# Reshaping a nanobody against an archaeal universal stress protein

The target, a universal stress protein from Archaea: MSRFLVACDGSELSGKALEKAITMAREDDEIVVLYVIPQTLIEEFRGIIPEVTKAEAQDVVNKAADTVKARGRKAIVLVREGDIAKEIIHFAQELECSLILIGSRGMSKISTFALGSVAEQVAKNADRAVLIIK

The starting nanobody: QVQLQESGGGLVQPGGSLRLSCAASGSSISGNLVGWYRQVPGKERELVATILREYPPYFADSARGRFTISRGNAKNTVYLQMNNLKPEDTAVYYCWSFSFTFDGESTWGQGTQVTVSS

Structure prediction before any mutation:
Amino acid sequence: MSRFLVACDGSELSGKALEKAITMAREDDEIVVLYVIPQTLIEEFRGIIPEVTKAEAQDVVNKAADTVKARGRKAIVLVREGDIAKEIIHFAQELECSLILIGSRGMSKISTFALGSVAEQVAKNADRAVLIIK
Amino acid sequence: QVQLQESGGGLVQPGGSLRLSCAASGSSISGNLVGWYRQVPGKERELVATILREYPPYFADSARGRFTISRGNAKNTVYLQMNNLKPEDTAVYYCWSFSFTFDGESTWGQGTQVTVSS
Repeated sequence: MSRFLVACDGSELSGKALEKAITMAREDDEIVVLYVIPQTLIEEFRGIIPEVTKAEAQDVVNKAADTVKARGRKAIVLVREGDIAKEIIHFAQELECSLILIGSRGMSKISTFALGSVAEQVAKNADRAVLIIK
Repeated sequence: QVQLQESGGGLVQPGGSLRLSCAASGSSISGNLVGWYRQVPGKERELVATILREYPPYFADSARGRFTISRGNAKNTVYLQMNNLKPEDTAVYYCWSFSFTFDGESTWGQGTQVTVSS
């Protein structure tokens, strides 16, 4: 049994990362779906996050988990608040994931850069395999 | 990158109504958290309302029951309808947008003045 962590942000690339994890997984493997509410958003609201923000985060991971389950895989959902890259690395360690899957960027308009800042930080600082989906 | 332009501010009598518009350009804000803040000179910006997708809007206590927030489906635009305006609603109103993608940024408009006076 292996455990793969997929960093989800609702983007098309994070959806491709999820699909890759599903196709790589064996029947008894587990897929951790992680969404991180960024600390910069929390700071903008002075620590009081609107309920719709939490609802959106939960909706993102629930939809991803439904996709995983429909494909016969076990899903673990996790919503965190904080620094996105640090939370991804931390929970890959905490849950003993063998692989981190992440989209190369989160924005649809990153035209000239190969790698978004979160993907770059995870690839640079993780202590385990990272698969970046382009 | 998203650019935001507010419009619809002006002078109105107490009890009157105004509709503010926040028009986005550069990229879509349909998946963004969009909000309205207001600022009275010498005070910090105060959250008024937010809208996200099809979720029920959030309203600050000062706005609940008097204001509504909506999104134009054919336009990259968010509206704040302000009814039963009071002198204490006098402020510069700012549109704000936040993208949930990992590389997303918050963006502010330049503001529109709302003045409620007799």

Residues are numbered sequentially along each chain, without an antibody scheme. Every structure and binding outcome here is computed, and nothing has been measured.

What does the site offer? One helical stretch of the target presents hydrophobic Leu41, Phe45 and Ile49, and another carries acidic Glu56 and Asp59. Nearby, target Ala7, Asp9, Ile84, Ile102 and Val118 line a largely nonpolar pocket. The starting nanobody sets CDR2 against Glu56 and reaches into the pocket with CDR3.

## Trp96 to Phe and Phe102 to Leu

The binder's Trp96 rests against target Leu41, Glu44 and Phe45, while its Phe102 occupies the pocket and makes a backbone hydrogen bond to target Asp9. What happens when both CDR3 residues shrink?

The variant ranks worse than the start and is dropped. It has no reliable predicted placement, so lost hydrophobic contact is only a plausible reason, and neither mutation can be singled out.

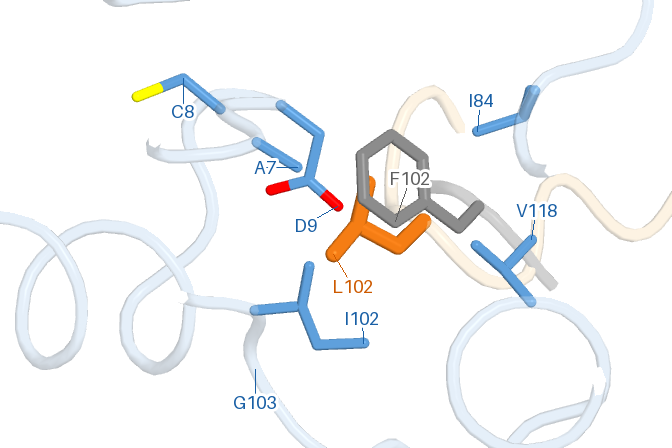
Phe102 to Leu, with the old side chain gray, the new one orange, and target residues including Ala7, Asp9 and Val118 blue. Dashes in these pictures mark polar contacts in a single prediction; only those that persist from model to model count as bonds in the text.

## Phe98 to Leu and Phe102 to Arg

In CDR3, Phe98 lies against target Pro38 and Leu41. How does the design fare with leucine there and arginine replacing Phe102 in the pocket?

Predicted binding is weaker, so the start stays. No clear binding position emerges. Burying a charge among nonpolar side chains is probably costly, even near target Asp9, though losing the ring at 98 may also matter.

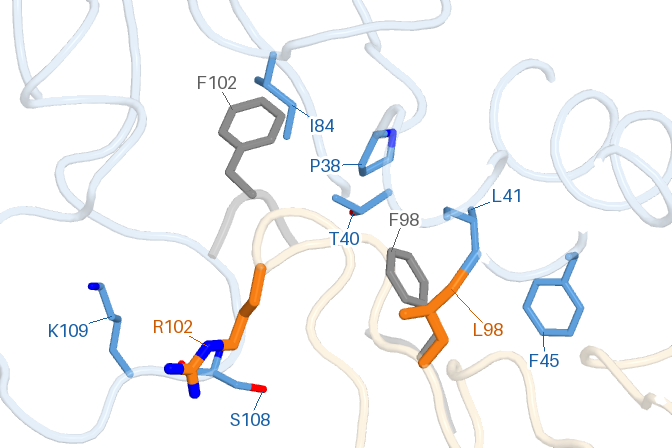
Phe102 to Arg and Phe98 to Leu, with target Pro38, Leu41, Ile84 and Lys109.

## Gly26 to Ser and Leu52 to Val

Gly26 in CDR1 makes a backbone hydrogen bond to target Lys109, and Leu52 in CDR2 touches target Val52 and Glu56. What if the first gains a side chain and the second loses a carbon?

The pair underperforms the start in silico and is set aside. The modelled complex is uncertain. Serine may restrict the backbone, or valine may fit the target helix less well than leucine.

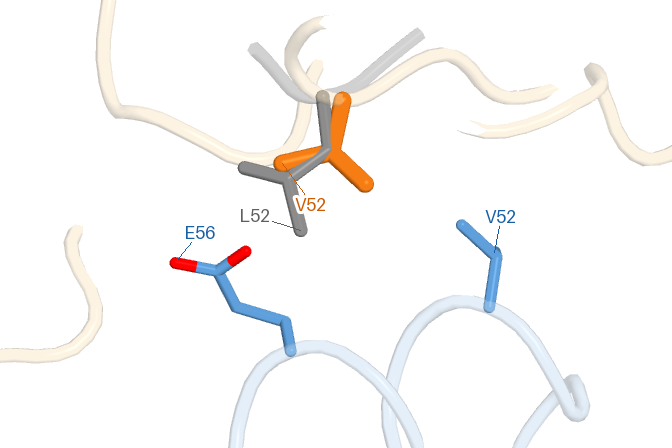
The binder's Leu52 to Val beside target Val52 and Glu56.

## Ser106 to His

Ser106 in CDR3 has no lasting contact with the target. Does a histidine there make any difference?

The predicted effect is negative, and the start remains the best design so far. The variant cannot be placed with confidence, and the contacts offer no explanation.

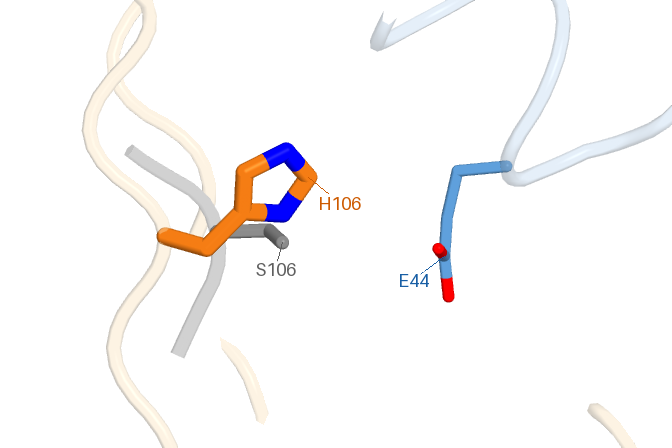
Ser106 to His near target Glu44.

## Phe100 to Met

The binder's Phe100, in CDR3, sits among target Tyr35, Leu41, Thr53 and Glu56, with a backbone hydrogen bond to Tyr35. What comes of trading its ring for a flexible chain?

This step ranks better and gives a new best design so far. Met100 keeps only Leu41 and Thr53, but other binder residues gain: Leu33 meets target Leu41, Thr101 meets target Asp9, and Asp103 hydrogen-bonds to the backbone of target Val118. In this setting, methionine may let the surrounding loops settle closer.

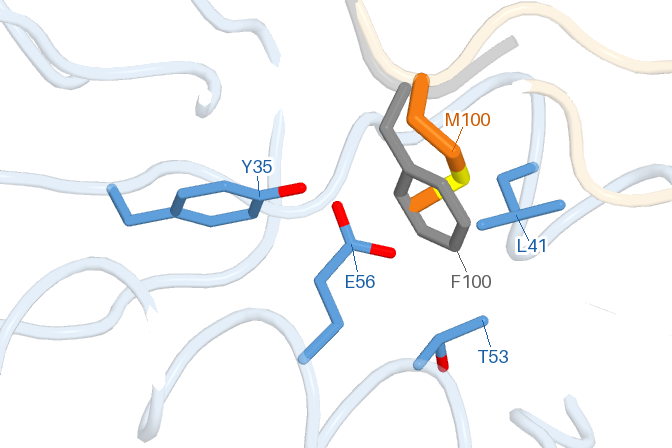
Phe100 to Met among target Tyr35, Leu41, Thr53 and Glu56.

## Tyr55 to Leu and Thr101 to Asn

Tyr55 in CDR2 now lies along target Val52, Ala55 and Glu56 and hydrogen-bonds to Asp59, while Thr101 in CDR3 touches target Asp9. How do leucine and asparagine compare?

They rank far worse and are not kept. With no dependable model of the complex, we can only infer a cause. Leucine offers the acidic patch no hydrogen bond, and asparagine may add a cost of its own.

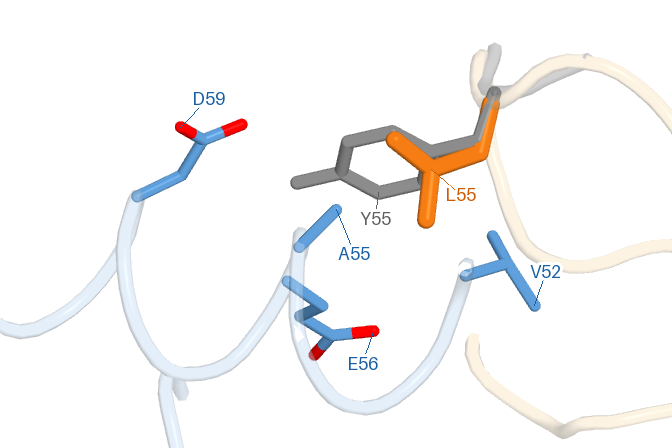
Tyr55 to Leu, laid onto the earlier design's pose, with target Val52, Ala55, Glu56 and Asp59.

## Tyr55 to Arg and Ser106 to His

Suppose the binder's Tyr55, bonded to target Asp59, becomes arginine, while Ser106, still without a steady partner, becomes histidine. Which way does the prediction move?

Predicted binding is stronger, and both mutations are carried forward. Arg55 forms salt bridges with target Glu56 and Asp59, while His106 hydrogen-bonds to target Glu44 and leans on Phe45. The nanobody also shifts. Its Leu33 leaves target Leu41 and Phe45 for Ile49, its Leu47 reaches Ile49 too, and its Tyr37 trades a bond to the backbone of target Glu44 for contact with Phe45.

Matching the acidic patch with a positive charge is a likely benefit. Since His106 alone ranks worse in the starting design, its value may depend on this new arrangement.

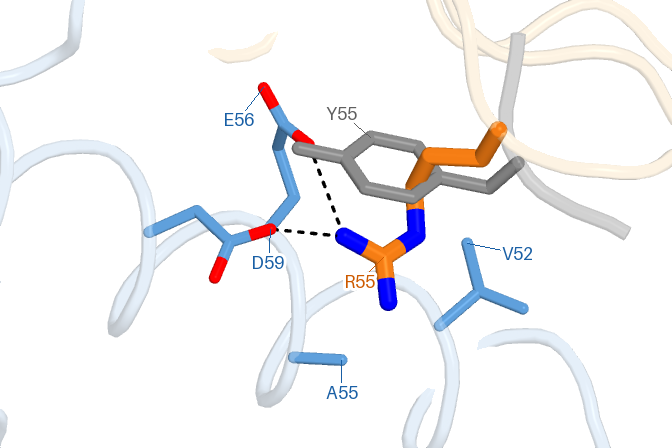
Tyr55 to Arg with target Val52, Ala55, Glu56 and Asp59.

## Met100 to Phe and Thr101 to Ser

After the shift, the binder's Met100 touches target Thr53 and Glu56 and has a backbone hydrogen bond to Tyr35. Its neighbour Thr101 hydrogen-bonds to target Arg105. What if the ring returns, with serine beside it?

The combination outperforms the best design so far in silico and replaces it. Phe100 has the same partners as methionine, and Ser101 only grazes target Asp9, so the contacts do not explain the gain. Perhaps a smaller neighbour helps the loop accommodate the ring.

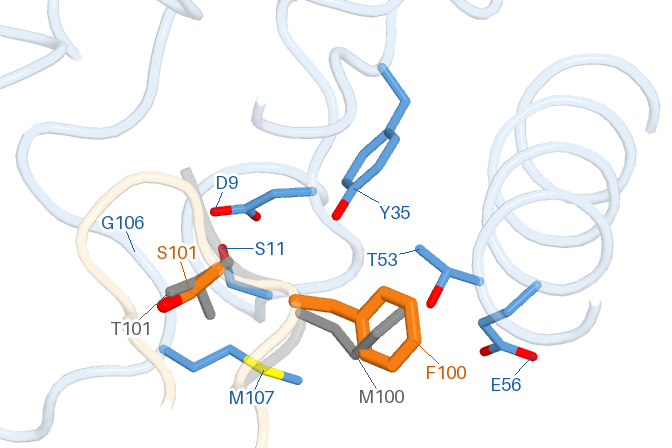
Met100 to Phe and Thr101 to Ser, with target Asp9, Tyr35, Thr53 and Glu56.

## Phe98 to Met and Ser101 to Leu

The binder's Phe98 still covers target Pro38 and Leu41, and its Ser101 brushes target Asp9. What do methionine and leucine bring?

The predicted effect is strongly negative, and both are discarded. Met98 keeps Leu41 and reaches target Ile49 but loses Pro38, while Leu101 meets target Ser11. A flat ring against proline may be hard to replace, and leucine may suit its polar surroundings poorly.

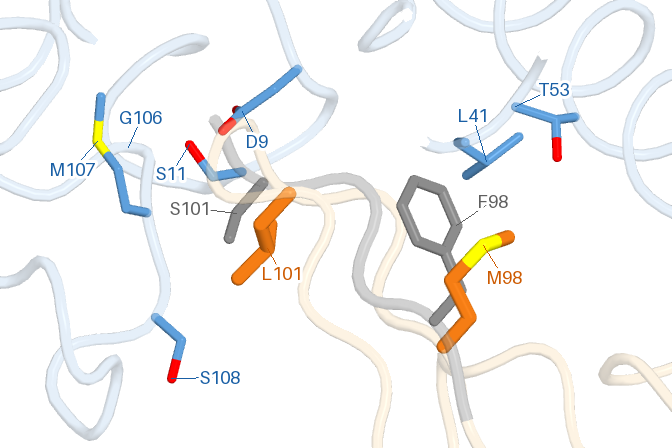
Phe98 to Met and Ser101 to Leu, with target Asp9, Ser11 and Leu41.

## Phe98 to Trp and Phe100 to Val

Now let the binder's ring over target Pro38 and Leu41 grow, and let valine replace its ring against target Thr53 and Glu56. What follows from redistributing the bulk?

Predicted binding is much weaker, so both phenylalanines stay. The variant finds no convincing position on the target. Tryptophan may crowd its space, and valine may be too short to reach the helix.

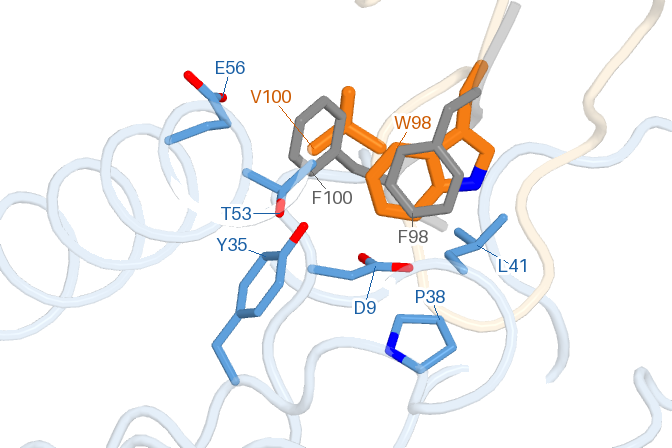
Phe100 to Val and Phe98 to Trp, with target Tyr35, Pro38, Leu41, Thr53 and Glu56.

## Phe102 to Ile and Glu105 to Asp

The binder's Phe102 contacts target Ala7, Cys8, Asp9, Tyr35, Ile84 and Val118, whereas Glu105, also in CDR3, has no stable partner. How does a branched side chain in the pocket fare alongside a shorter acid?

This variant ranks better and becomes the best design so far. The new isoleucine keeps the backbone hydrogen bond to Asp9 and nestles against Ala7, Asp9, Val118 and the target's own Ile102. The binder's Asp103 gains contact with Val118, and its Asp105 just reaches target Thr40. Isoleucine may seat the loop more snugly, although this step does not separate the mutations.

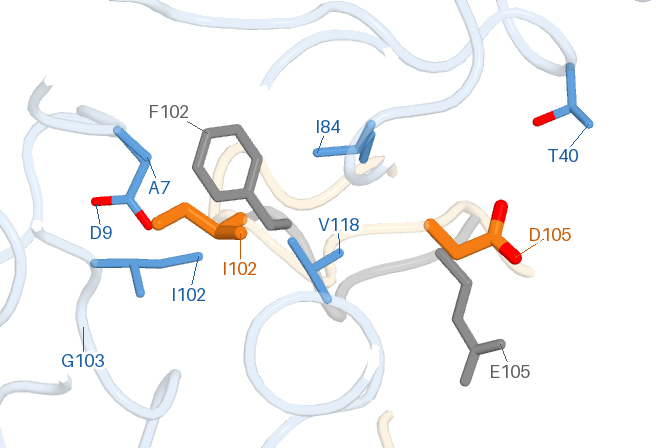
Phe102 to Ile and Glu105 to Asp, with target Ala7, Asp9, Thr40, Ile102 and Val118.

## Leu52 to Ile and Asp103 to Ile

The binder's Leu52 touches target Glu56. Its Asp103 lies against target Gly116 and Val118 and hydrogen-bonds to the backbone of Ser117 and Val118. What does isoleucine do at both positions?

It underperforms by a wide margin in silico, and neither mutation is kept. The placement is unreliable, but an isoleucine side chain cannot accept hydrogen bonds from backbone amides as aspartate can. That loss is a likely cause, with altered branching at 52 possibly contributing.

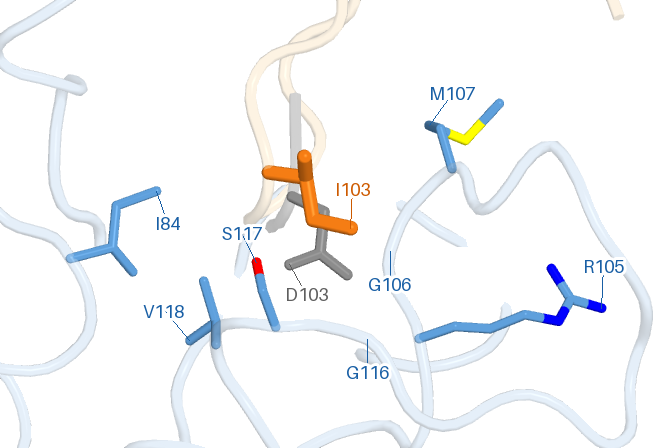
Asp103 to Ile beside target Gly116, Ser117 and Val118.

## Phe100 to His and Asp105 to Tyr

The binder's Phe100 rests on target Thr53 and Glu56, with its backbone bond to Tyr35, and its Asp105 skims target Thr40. What should we expect from a polar ring at each position?

The design ranks far worse and is dropped. His100 hydrogen-bonds to Tyr35 and retains Glu56 but loses Thr53. Tyr105 finds no steady partner, and the binder's Asp103 no longer presses against target Val118. Position 100 probably prefers a nonpolar side chain, though tyrosine may share the blame.

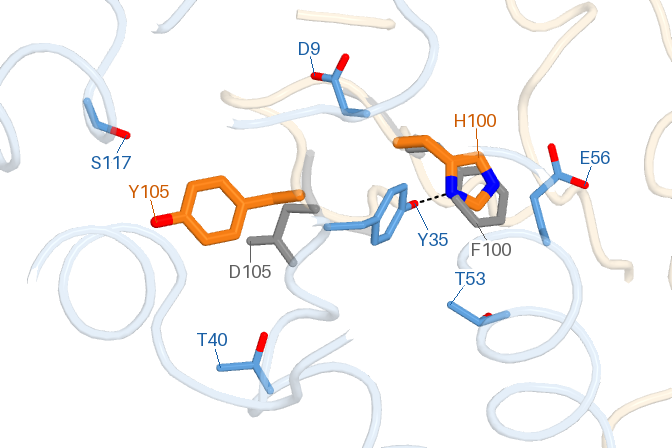
Phe100 to His and Asp105 to Tyr, with target Tyr35, Thr40, Thr53 and Glu56.

## Ile102 to Leu and His106 to Gln

The binder's Ile102 touches target Ala7, Asp9, Ile102 and Val118, and its His106 engages target Glu44 and Phe45. How much do two fairly conservative mutations matter?

Their predicted effect is negative, so the best design so far stands. Gln106 preserves histidine's contacts, and the binder's Leu33 gains target Val52. Leu102, however, keeps only Val118 and the backbone bond to Asp9, while the binder's Asp103 loses its packing against Val118. This suggests that leucine's shape fits the pocket less well.

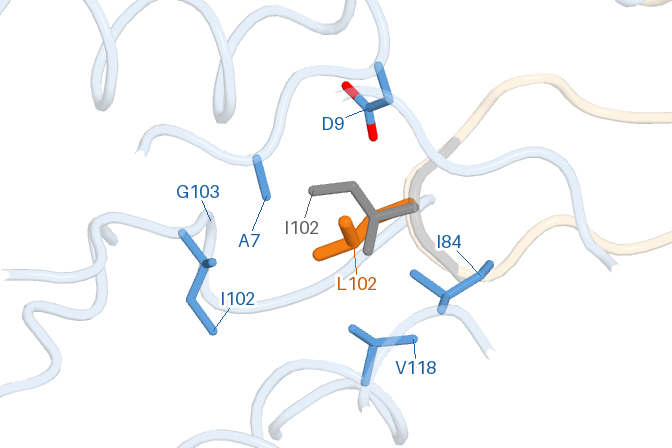
The binder's Ile102 to Leu among target Ala7, Asp9, Ile102 and Val118.

## Leu33 to Phe and His106 to Tyr

Leu33 in CDR1 touches target Ile49, while the binder's His106 hydrogen-bonds to target Glu44 and lies against Phe45. What happens with larger aromatic residues at both?

Predicted binding is far weaker, and neither is adopted. Phe33 adds target Val52 and the binder's Thr50 reaches Ile49, but Tyr106 merely rests against Glu44, losing the hydrogen bond and Phe45. The binder's Phe100 also loses its backbone bond to target Tyr35, and its Asp103 loses packing against target Gly116 and Val118. The extra bulk may lever CDR3 out of place.

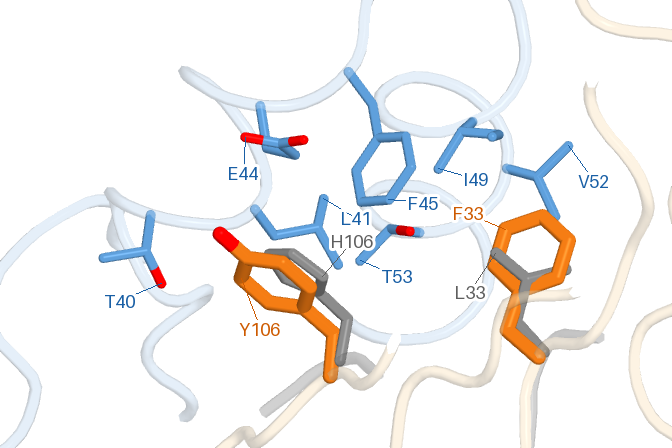
Leu33 to Phe and His106 to Tyr, with target Glu44, Phe45, Ile49 and Val52.

## What does this target want from a binder?

The best design overall: QVQLQESGGGLVQPGGSLRLSCAASGSSISGNLVGWYRQVPGKERELVATILRERPPYFADSARGRFTISRGNAKNTVYLQMNNLKPEDTAVYYCWSFSFSIDGDHTWGQGTQVTVSS

It carries Tyr55 to Arg, Thr101 to Ser, Phe102 to Ile, Glu105 to Asp and Ser106 to His. It ranks far better than the start, and its interface is predicted with confidence.

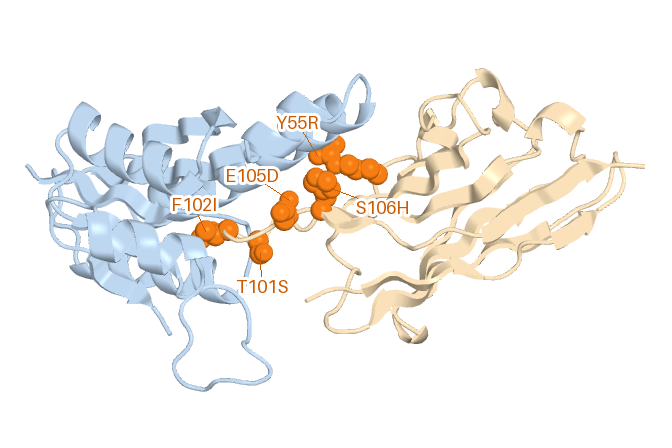
The final complex, with the target pale blue, the binder pale orange, and side chains that differ from the start as orange spheres.

The predictions favor an interface carried largely by CDR3, with isoleucine at 102 in the nonpolar pocket and aspartate at 103 against the backbone of target Ser117 and Val118. Binder position 100 suits a sizeable hydrophobic residue, methionine or phenylalanine depending on context, and small serine is favored beside the phenylalanine.

Along the helices, the predictions favor the binder's Trp96 and Phe98 over target Leu41, with Leu33 and framework residues Tyr37, Leu47 and Trp108 covering the patch around target Phe45 and Ile49. Binder Arg53 and Arg55 answer the target's acidic Glu56 and Asp59 patch. Alongside Arg55, His106 supplies both a hydrogen bond to target Glu44 and a ring against Phe45.

The predictions disfavor designs with leucine or arginine at binder position 102, a hydrophobic replacement for Asp103, leucine at 55, valine or histidine at 100, a replaced Phe98, or added bulk at 33 and 106 together. These warnings come from paired mutations, so each is firmer for the tested combination than for any one residue.